# Nanobody variants against an ACT domain-containing protein

Target, an ACT domain-containing protein from Acidihalobacter: MNHELQIIARPQTGALERILRTLRVRGFEVQRMHADFDTARERFHLGVWLQGERAPDVLERQLLRLAEVETVLAVHASTRSAAV

Starting nanobody, numbered sequentially along the chain: QVQLVESGGGLVQAGGSLRLSCAASGNISSLNARGWYRQTPGSQRELVATIGSSGYNYAGNTNYVDSVKGRFTISGDNAKNTVYLQMSSLKPEDTAVYYCNLFQREPGSERFGEYWGQGTQVTVSS

Structure prediction before any mutation:
């Protein structure tokens, strides 16, 4: 199954590594990744395209437990215009 | 383009309650995340609460900063494009300008956008 997550986080030391480790520990394989740093607001946007067998709703909750993660959106790869 | 309008701020005594509202209008995707942040003079804007739209779970995901857990509740009314922050057991340290926030994939685009309201003042007196 393919999933897309969009994450807004604060750029604390090790934040990207902790996010990626959470994905790996939960059994998701990163297929594509984009990271953009917003210096003016001291945060970054991380987009990841994932492959895995499990639904990612638990992953959203686990990522939100990280102190640096502010927002997570989950987007199905096969639906461009709607979330149901 | 998206516009966000906060309301419901004001002066309240410690221990009191307020309900903030944030109405969104414009080109809004059904898949978005909403939030409340707050800021005092001389400090960075800090997260208070976020809520995602119904994606992979049926109730949406919420996140709160530890200092407000059990006291504040974020909720949404998707039909009105409005999110709320119910604030209870208010403390003087909750005094701040509260901003609402919207994060989305822009409709018809691969780009993501983040939008902010103008802010509403909340003042909690002892």

All structures and binding effects here are computed rather than measured, and they could be mistaken.

## 1. Ala33 to Asp, Ser54 to Ala

If the binder takes on Ala33 to Asp in CDR1 and Ser54 to Ala in CDR2, its predicted engagement with the target is severely impaired. Ala33 sits lightly against target Thr71 and Leu73, while Ser54 has no lasting contact. The variant cannot be placed reliably on the target. A charge beside the leucine may be costly, though the changes are not tested separately. The starting sequence remains the working design.

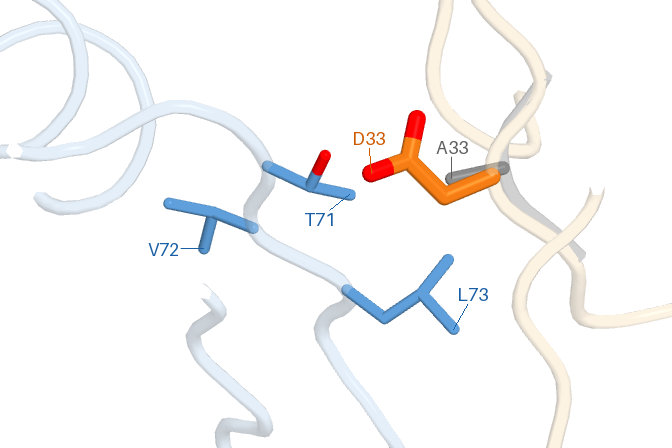
Ala33 to Asp on the earlier design's pose, near target Thr71, Val72 and Leu73, with the old side chain gray, the new one orange and target residues blue. In every panel, a dashed line is a polar contact in that particular model; only those that persist from model to model count as bonds in the text.

## 2. Asn32 to Ser

Modelling Asn32 to Ser suggests essentially unchanged binding. Both side chains at this CDR1 position only graze target Leu73, so shortening it appears to cost little. Binder Phe103 adds packing on target His45 without a clear benefit, and the change is not kept.

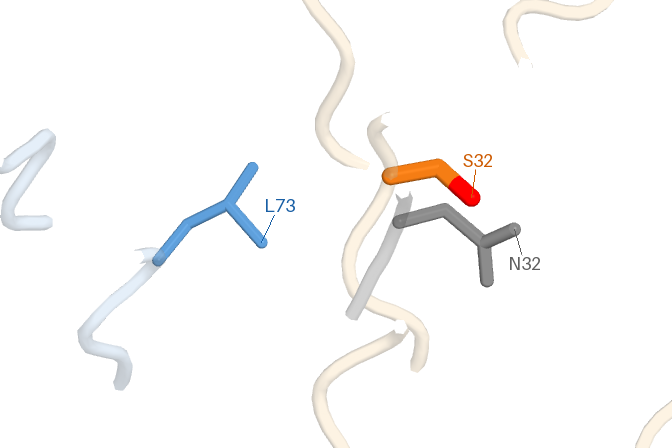
Asn32 to Ser beside target Leu73.

## 3. Leu31 to Lys, Ser54 to Glu, Gly55 to His

Predicted affinity with Leu31 to Lys, Ser54 to Glu and Gly55 to His is about the same. In CDR1, Leu31 packs on target Val75, whereas lysine merely brushes the Leu73 to His76 stretch. The new CDR2 side chains make only faint contacts. Binder Tyr56 loses packing on target Pro56 and His76, while binder Phe103 and Phe112 gain it on target His45. These may offset one another, and nothing carries forward.

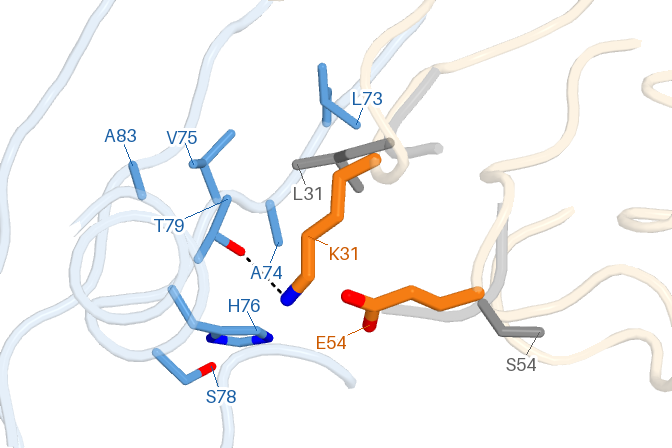
Leu31 to Lys and Ser54 to Glu, with target Leu73, Ala74, Val75 and His76.

## 4. Asn57 to Trp

Asn57 to Trp makes computed binding little different. This CDR2 asparagine skims the target helix at Asp57, Glu60 and Arg61, and tryptophan finds no persistent partner. A large ring offers little without a surface to cover, so Asn57 stays.

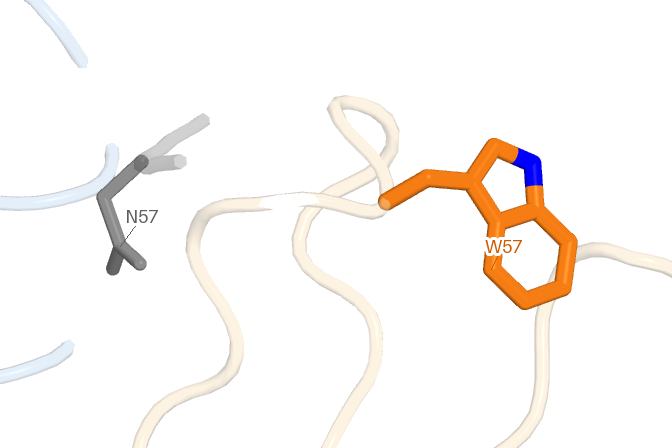
Asn57 to Trp, with the old binder overlaid on the new pose and no target residue close enough to draw.

## 5. Asn32 to Tyr

The Asn32 to Tyr variant is predicted to keep roughly its affinity. Tyrosine, like asparagine and serine, makes only glancing contact with target Leu73. With small and large side chains behaving alike, this CDR1 position looks peripheral. The working design is unchanged.

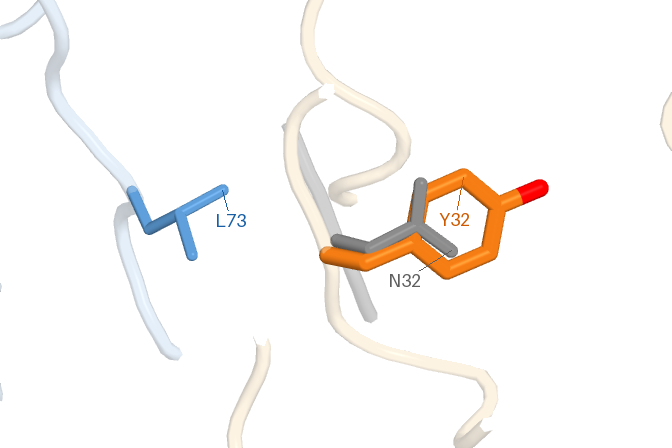
Asn32 to Tyr beside target Leu73.

## 6. Tyr56 to Leu, Arg105 to Asn

With Tyr56 to Leu and Arg105 to Asn, engagement is expected to be greatly impaired. In CDR2, Tyr56 packs on target Pro56, Asp57 and His76, and hydrogen bonds to His76 and the Val75 backbone. In CDR3, Arg105 forms a salt bridge with target Glu4 and rests on Val75. Leucine has no hydroxyl and asparagine no charge, and the variant yields no dependable pose. The loss cannot be assigned to either change, and both are dropped.

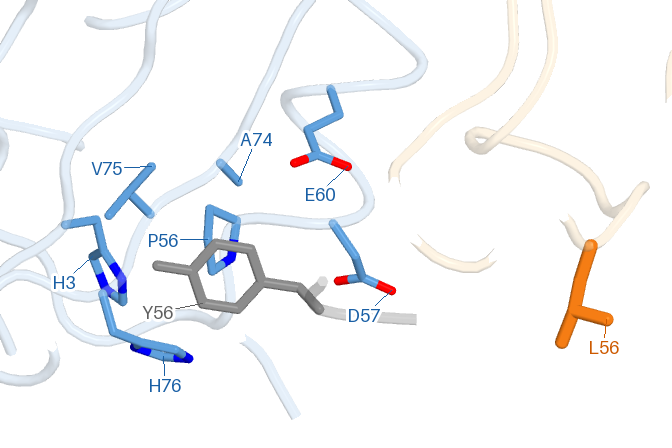
Tyr56 to Leu on the earlier design's pose, among target Pro56, Asp57, Val75 and His76.

## 7. Thr50 to Asn

Modelling Thr50 to Asn points to similar binding. Thr50 in CDR2 hydrogen bonds to the backbone of target Glu70, whereas asparagine lies loosely near Leu64, Glu70 and Thr71. That bond seems dispensable when another modest polar residue fills the space. With no gain, Thr50 stays.

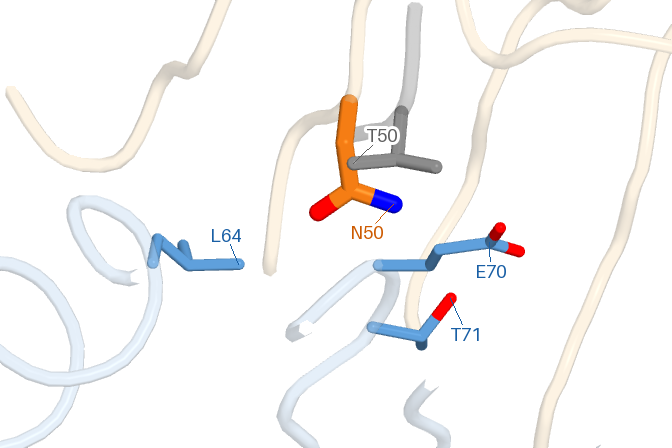
Thr50 to Asn near target Leu64, Glu70 and Thr71.

## 8. Tyr56 to Phe, Asn57 to Asp, Glu114 to Ile

Predicted affinity with Tyr56 to Phe, Asn57 to Asp and Glu114 to Ile is compromised. Phe56 packs on target Asp57, Glu60, Ala74 and His76 but lacks the tyrosine's hydrogen bonds. The binder's new Asp57 loses its light contact with the helix. In CDR3, Ile114 trades a salt bridge to target Arg43 for packing on Ile8 and His45. The added packing may not repay the lost polar contacts, and the variant is set aside.

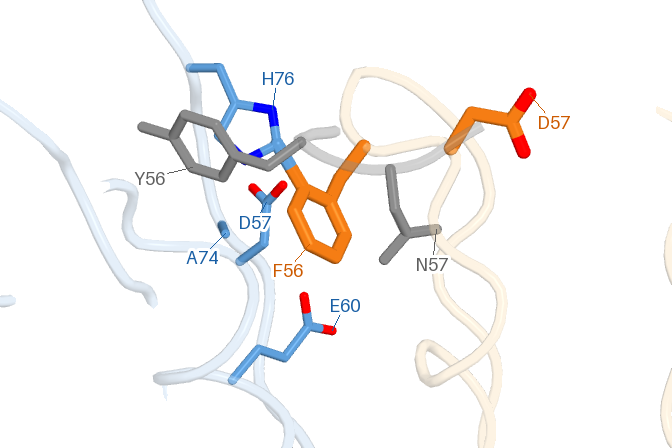
Tyr56 to Phe and Asn57 to Asp, with the old binder overlaid on the new pose, near target Asp57, Glu60, Ala74 and His76.

## 9. Ala33 to Ile, Thr50 to Tyr, Asn57 to Asp

Ala33 to Ile, Thr50 to Tyr and Asn57 to Asp together make predicted binding much weaker. No trustworthy pose emerges, so the new contacts are unknown. Ala33 and Thr50 face the target strand running from Glu70 to Leu73, and enlarging both could crowd it. The new aspartate could also be repelled by target Asp57 and Glu60. None of the changes is kept.

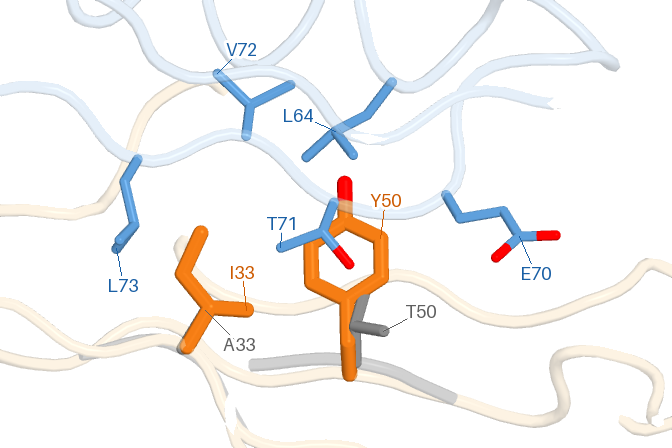
Thr50 to Tyr and Ala33 to Ile on the earlier design's pose, facing target Leu64, Glu70, Thr71 and Leu73.

## 10. Ser54 to Glu

The Ser54 to Glu variant is expected to hold about the same affinity. Neither side chain engages the target consistently, yet the pose moves. Binder Phe103 gains packing on target His45, binder Tyr56 leaves target Pro56, and binder Asn61 loses its hydrogen bond to target Glu60. The rearrangement brings no net benefit, so Ser54 stays.

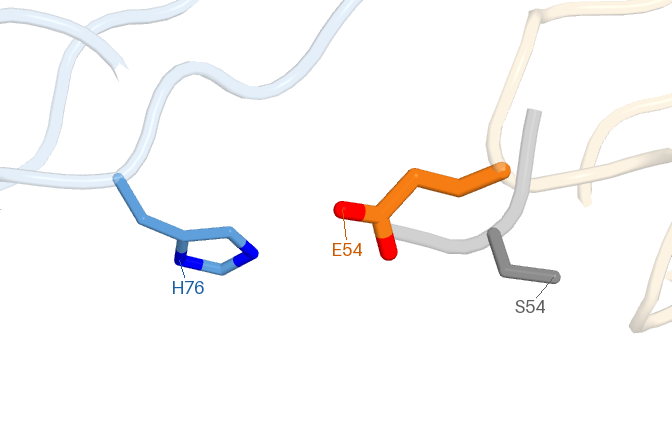
Ser54 to Glu, with target His76.

## 11. Leu31 to Glu, Gly55 to Ser, Glu110 to Asp

If the binder takes on Leu31 to Glu, Gly55 to Ser and Glu110 to Asp, its predicted engagement is enhanced. Glu31 keeps the packing on target Val75, which its methylene groups can supply. Where glycine had no contact, Ser55 packs on and hydrogen bonds to His76 in the same target loop. Asp110 in CDR3 just reaches target Ser81, where glutamate had no partner. The serine's bond is a plausible contributor, but no change is isolated. This variant becomes the working design.

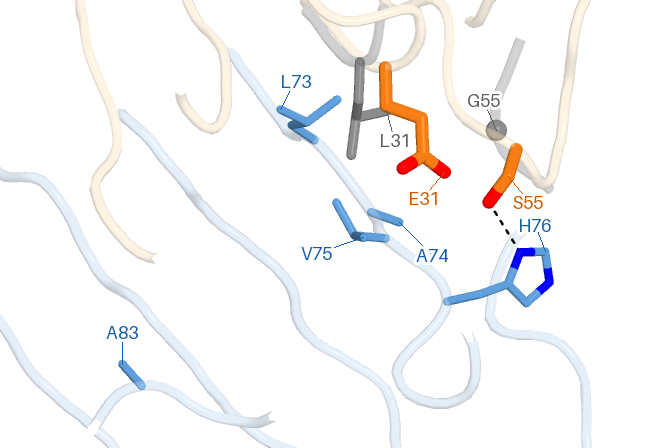
Leu31 to Glu and Gly55 to Ser along target Leu73, Ala74, Val75 and His76.

## 12. Arg105 to Glu

Modelling Arg105 to Glu suggests poorer binding. In the working design, this CDR3 arginine packs against target Arg80 despite their shared charge. Glutamate instead lies near target Glu4, the arginine's earlier salt bridge partner, and is probably repelled. Binder Glu114 also ends up close to the acidic target Asp38, and binder Ser55 loses its bond to target His76. Arg105 stays.

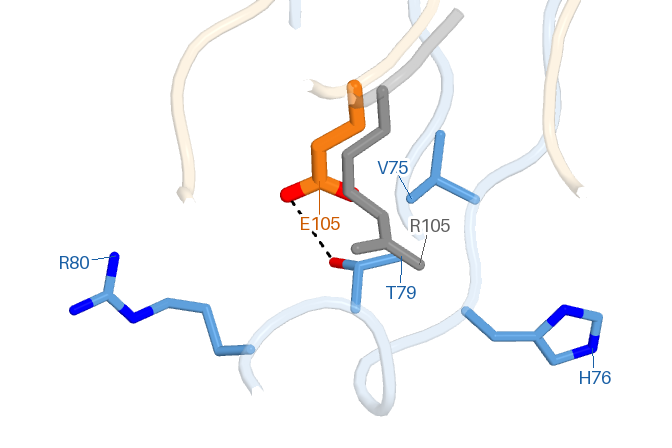
Arg105 to Glu near target Val75, His76, Thr79 and Arg80.

## 13. Ser54 to Glu, Ser55 to His, Tyr56 to Arg

Computed affinity with Ser54 to Glu, Ser55 to His and Tyr56 to Arg is largely unaltered. Position 54 goes from grazing target Ala74 to placing an acid near target Glu60. His55 and Arg56 give up their predecessors' contacts with target His76 and form no stable replacements. The contacts do not explain the neutral result, but it argues that neither Ser55 nor Tyr56 is indispensable here. The variant is not adopted.

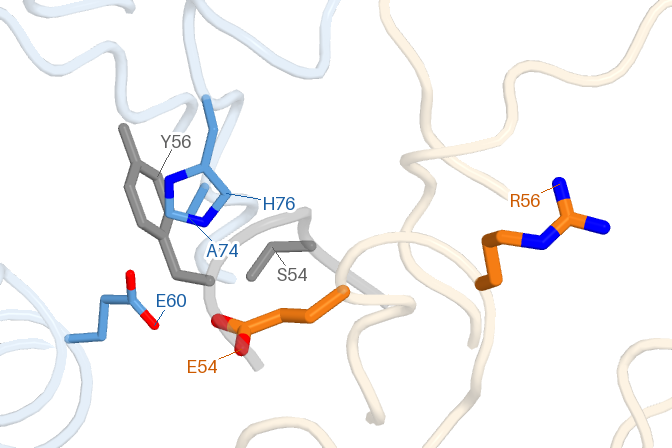
Tyr56 to Arg and Ser54 to Glu, with the old binder overlaid on the new pose, near target Glu60, Ala74 and His76.

## 14. Pro107 to Val

Pro107 to Val makes predicted binding stronger. Neither residue at this CDR3 position holds a contact with the target, so the effect appears indirect. Binder Asp110 gains a salt bridge to target Arg32, and binder Tyr37 and Tyr56 gain packing on target Arg43 and Ala55, respectively. Binder Phe103 leaves target Leu73. Removing proline's backbone constraint may let the loop settle better against the target's strands. Val107 joins the working design.

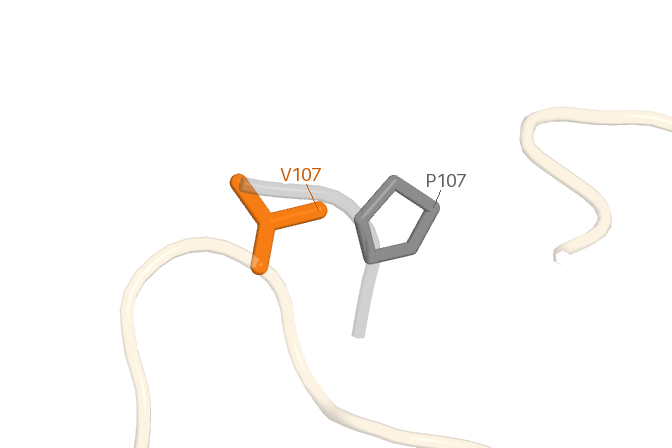
Pro107 to Val, with the old binder overlaid on the new pose and no target residue within drawing range.

## 15. Ala33 to Arg, Phe103 to Tyr, Glu114 to Asp

The variant with Ala33 to Arg, Phe103 to Tyr and Glu114 to Asp is predicted to lose much of its affinity. Arg33 packs on target Thr71. In CDR3, Tyr103 keeps packing on target Gln6 and Ile8, hydrogen bonds to Gln6, and exchanges His45 for Thr71 and Leu73. The shorter Asp114 pairs with target Arg41, abandoning the glutamate's contacts with Ile8, Arg43 and His45.

Binder Thr50 and Asn63 also lose their bonds to the target's Glu70 backbone, and binder Tyr37 comes off target Arg43. The new contacts seem to come at the expense of the wider fit, and the variant is dropped.

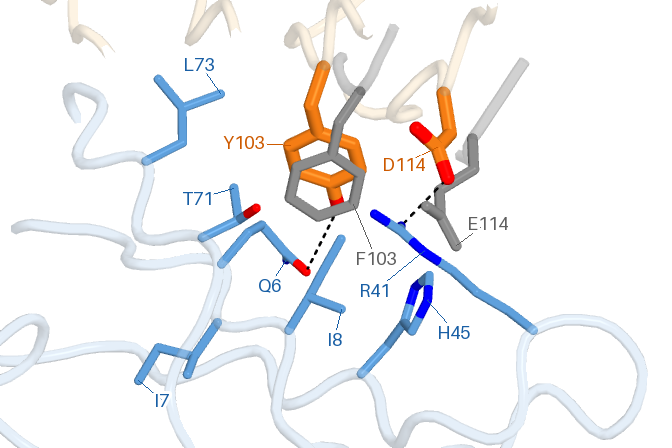
Phe103 to Tyr and Glu114 to Asp, with target Gln6, Ile8, Arg41, His45, Thr71 and Leu73.

## 16. Arg34 to Met, Asp110 to Glu

With Arg34 to Met and Asp110 to Glu, engagement is expected to improve. Position 34 in CDR1 has no regular target contact before or after. Glu110, the starting residue restored, keeps the aspartate's salt bridge to target Arg32 and packing on Trp49. Elsewhere, binder Glu31 gains a hydrogen bond to the target's His76 backbone and binder Phe103 adds packing on target Ile7, while binder Tyr56 comes off His76. Methionine may reseat CDR1, or glutamate's extra length may ease the salt bridge. Both changes enter the working design.

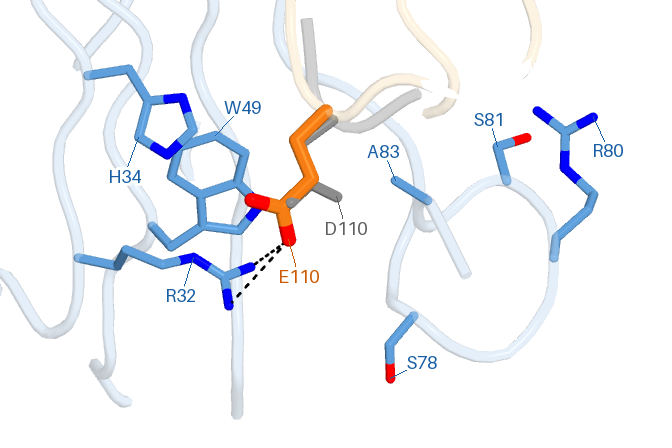
Asp110 to Glu near target Arg32, His34 and Trp49.

## 17. Ser54 to Lys, Ser55 to Thr

Modelling Ser54 to Lys with Ser55 to Thr indicates little change in binding. Lys54 loses the serine's faint contacts with target Glu60, Leu73 and Ala74. Ser55 hydrogen bonds to both the side chain and backbone of target His76, which threonine only skims. Binder Tyr56 also loses a bond to target His3. These CDR2 bonds again seem expendable, and both serines stay.

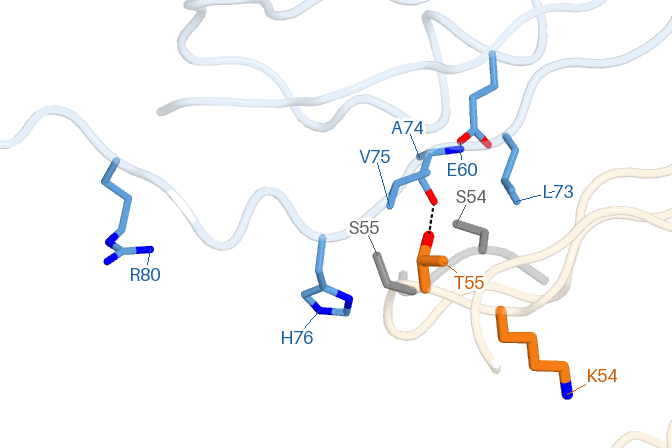
Ser55 to Thr and Ser54 to Lys near target Glu60, Leu73, Ala74 and His76.

## 18. Glu31 to Lys, Ser54 to Glu, Glu114 to Gln

Predicted affinity with Glu31 to Lys, Ser54 to Glu and Glu114 to Gln is heavily compromised. Lys31 still packs on target Val75 but loses the glutamate's salt bridge to Arg80 and its bond to the His76 backbone. Glu54 finds no partner. Neutral Gln114 loses the salt bridge to target Arg43 and only brushes Ile8, Asp38 and His45. The pose shifts, and binder Tyr37 releases target Arg43 as binder Arg45 bonds to it through the backbone.

Glu54 alone was tolerated earlier, as was Lys31 in a combination replacing leucine. The lost salt bridges are therefore a reasonable explanation, though their shares are unknown. The working design stands.

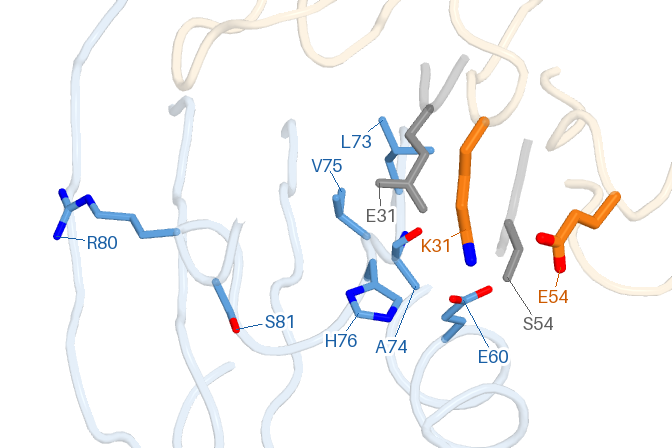
Glu31 to Lys and Ser54 to Glu, with target Glu60, Val75, His76 and Arg80.

## 19. Gly52 to Lys, Ser53 to Arg, Phe112 to Tyr

Gly52 to Lys, Ser53 to Arg and Phe112 to Tyr make computed binding far weaker. Gly52 and Ser53 in CDR2 lie lightly on target Leu73. Arg53 does the same, while Lys52 forms a salt bridge with target Glu60. In CDR3, Phe112 packs on target Gln6, Leu73 and Val75, but tyrosine only grazes Gln6 and His45.

The pose moves: binder Glu31 slides from target Val75 to Thr79, and binder Tyr56 bonds to target His76. Binder Tyr37 and Thr50 lose their packing on target Arg43 and bond to the Glu70 backbone, respectively. Bulk in CDR2 or a hydroxyl on the nonpolar patch could be responsible, and nothing is kept.

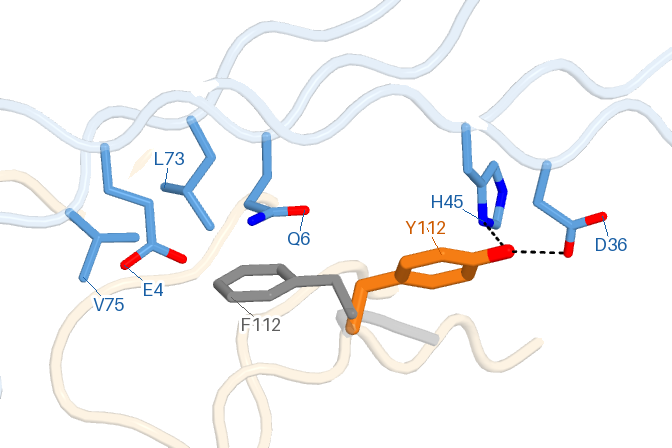
Phe112 to Tyr among target Gln6, His45, Leu73 and Val75.

## Final design

The best design overall is variant 16, which differs from the start by Leu31 to Glu, Arg34 to Met, Gly55 to Ser and Pro107 to Val. It is predicted to bind far better, and its interface is modelled with confidence.

Final sequence: QVQLVESGGGLVQAGGSLRLSCAASGNISSENAMGWYRQTPGSQRELVATIGSSSYNYAGNTNYVDSVKGRFTISGDNAKNTVYLQMSSLKPEDTAVYYCNLFQREVGSERFGEYWGQGTQVTVSS

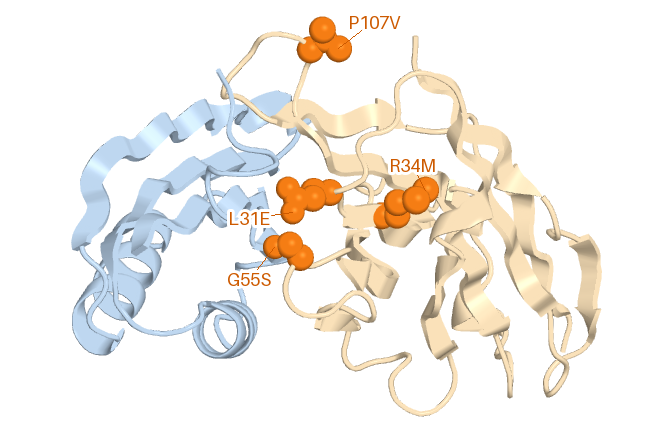
The whole final complex, with the target pale blue, the binder pale orange and side chains that differ from the start as orange spheres.

## What the target wants from a binder

The predictions favor aromatic packing on the target's strands, surrounded by matched charges. Binder Phe103 covers target Gln6, Ile7, Ile8 and His45, and binder Phe112 covers Gln6, Leu73 and Val75. Acids at binder positions 31, 110 and 114 meet target Arg80, Arg32 and Arg43, respectively. Binder Arg105 and Arg111 meet target Glu4 and Asp36. Valine is favored over proline at binder position 107, apparently through loop shape.

The framework contributes too. Binder Tyr37, Leu47 and Asn63, with Thr50 of CDR2, gather around target Glu70, while binder Gln44 and Asn61 hydrogen bond to target Glu42 and Glu60. Binder positions 32, 54 and 57 tolerate single changes without gain, and the bonds from Ser55 to target His76 appear optional.

The models argue against an acid at binder position 105. Replacing Ala33 or Glu114 accompanies a predicted loss every time, though always alongside other changes. Similar caution applies to reversing the charge of Glu31, enlarging Gly52 and Ser53, and turning either CDR3 phenylalanine into tyrosine. A new salt bridge or hydrogen bond is not favored when it comes with the loss of the surrounding fit.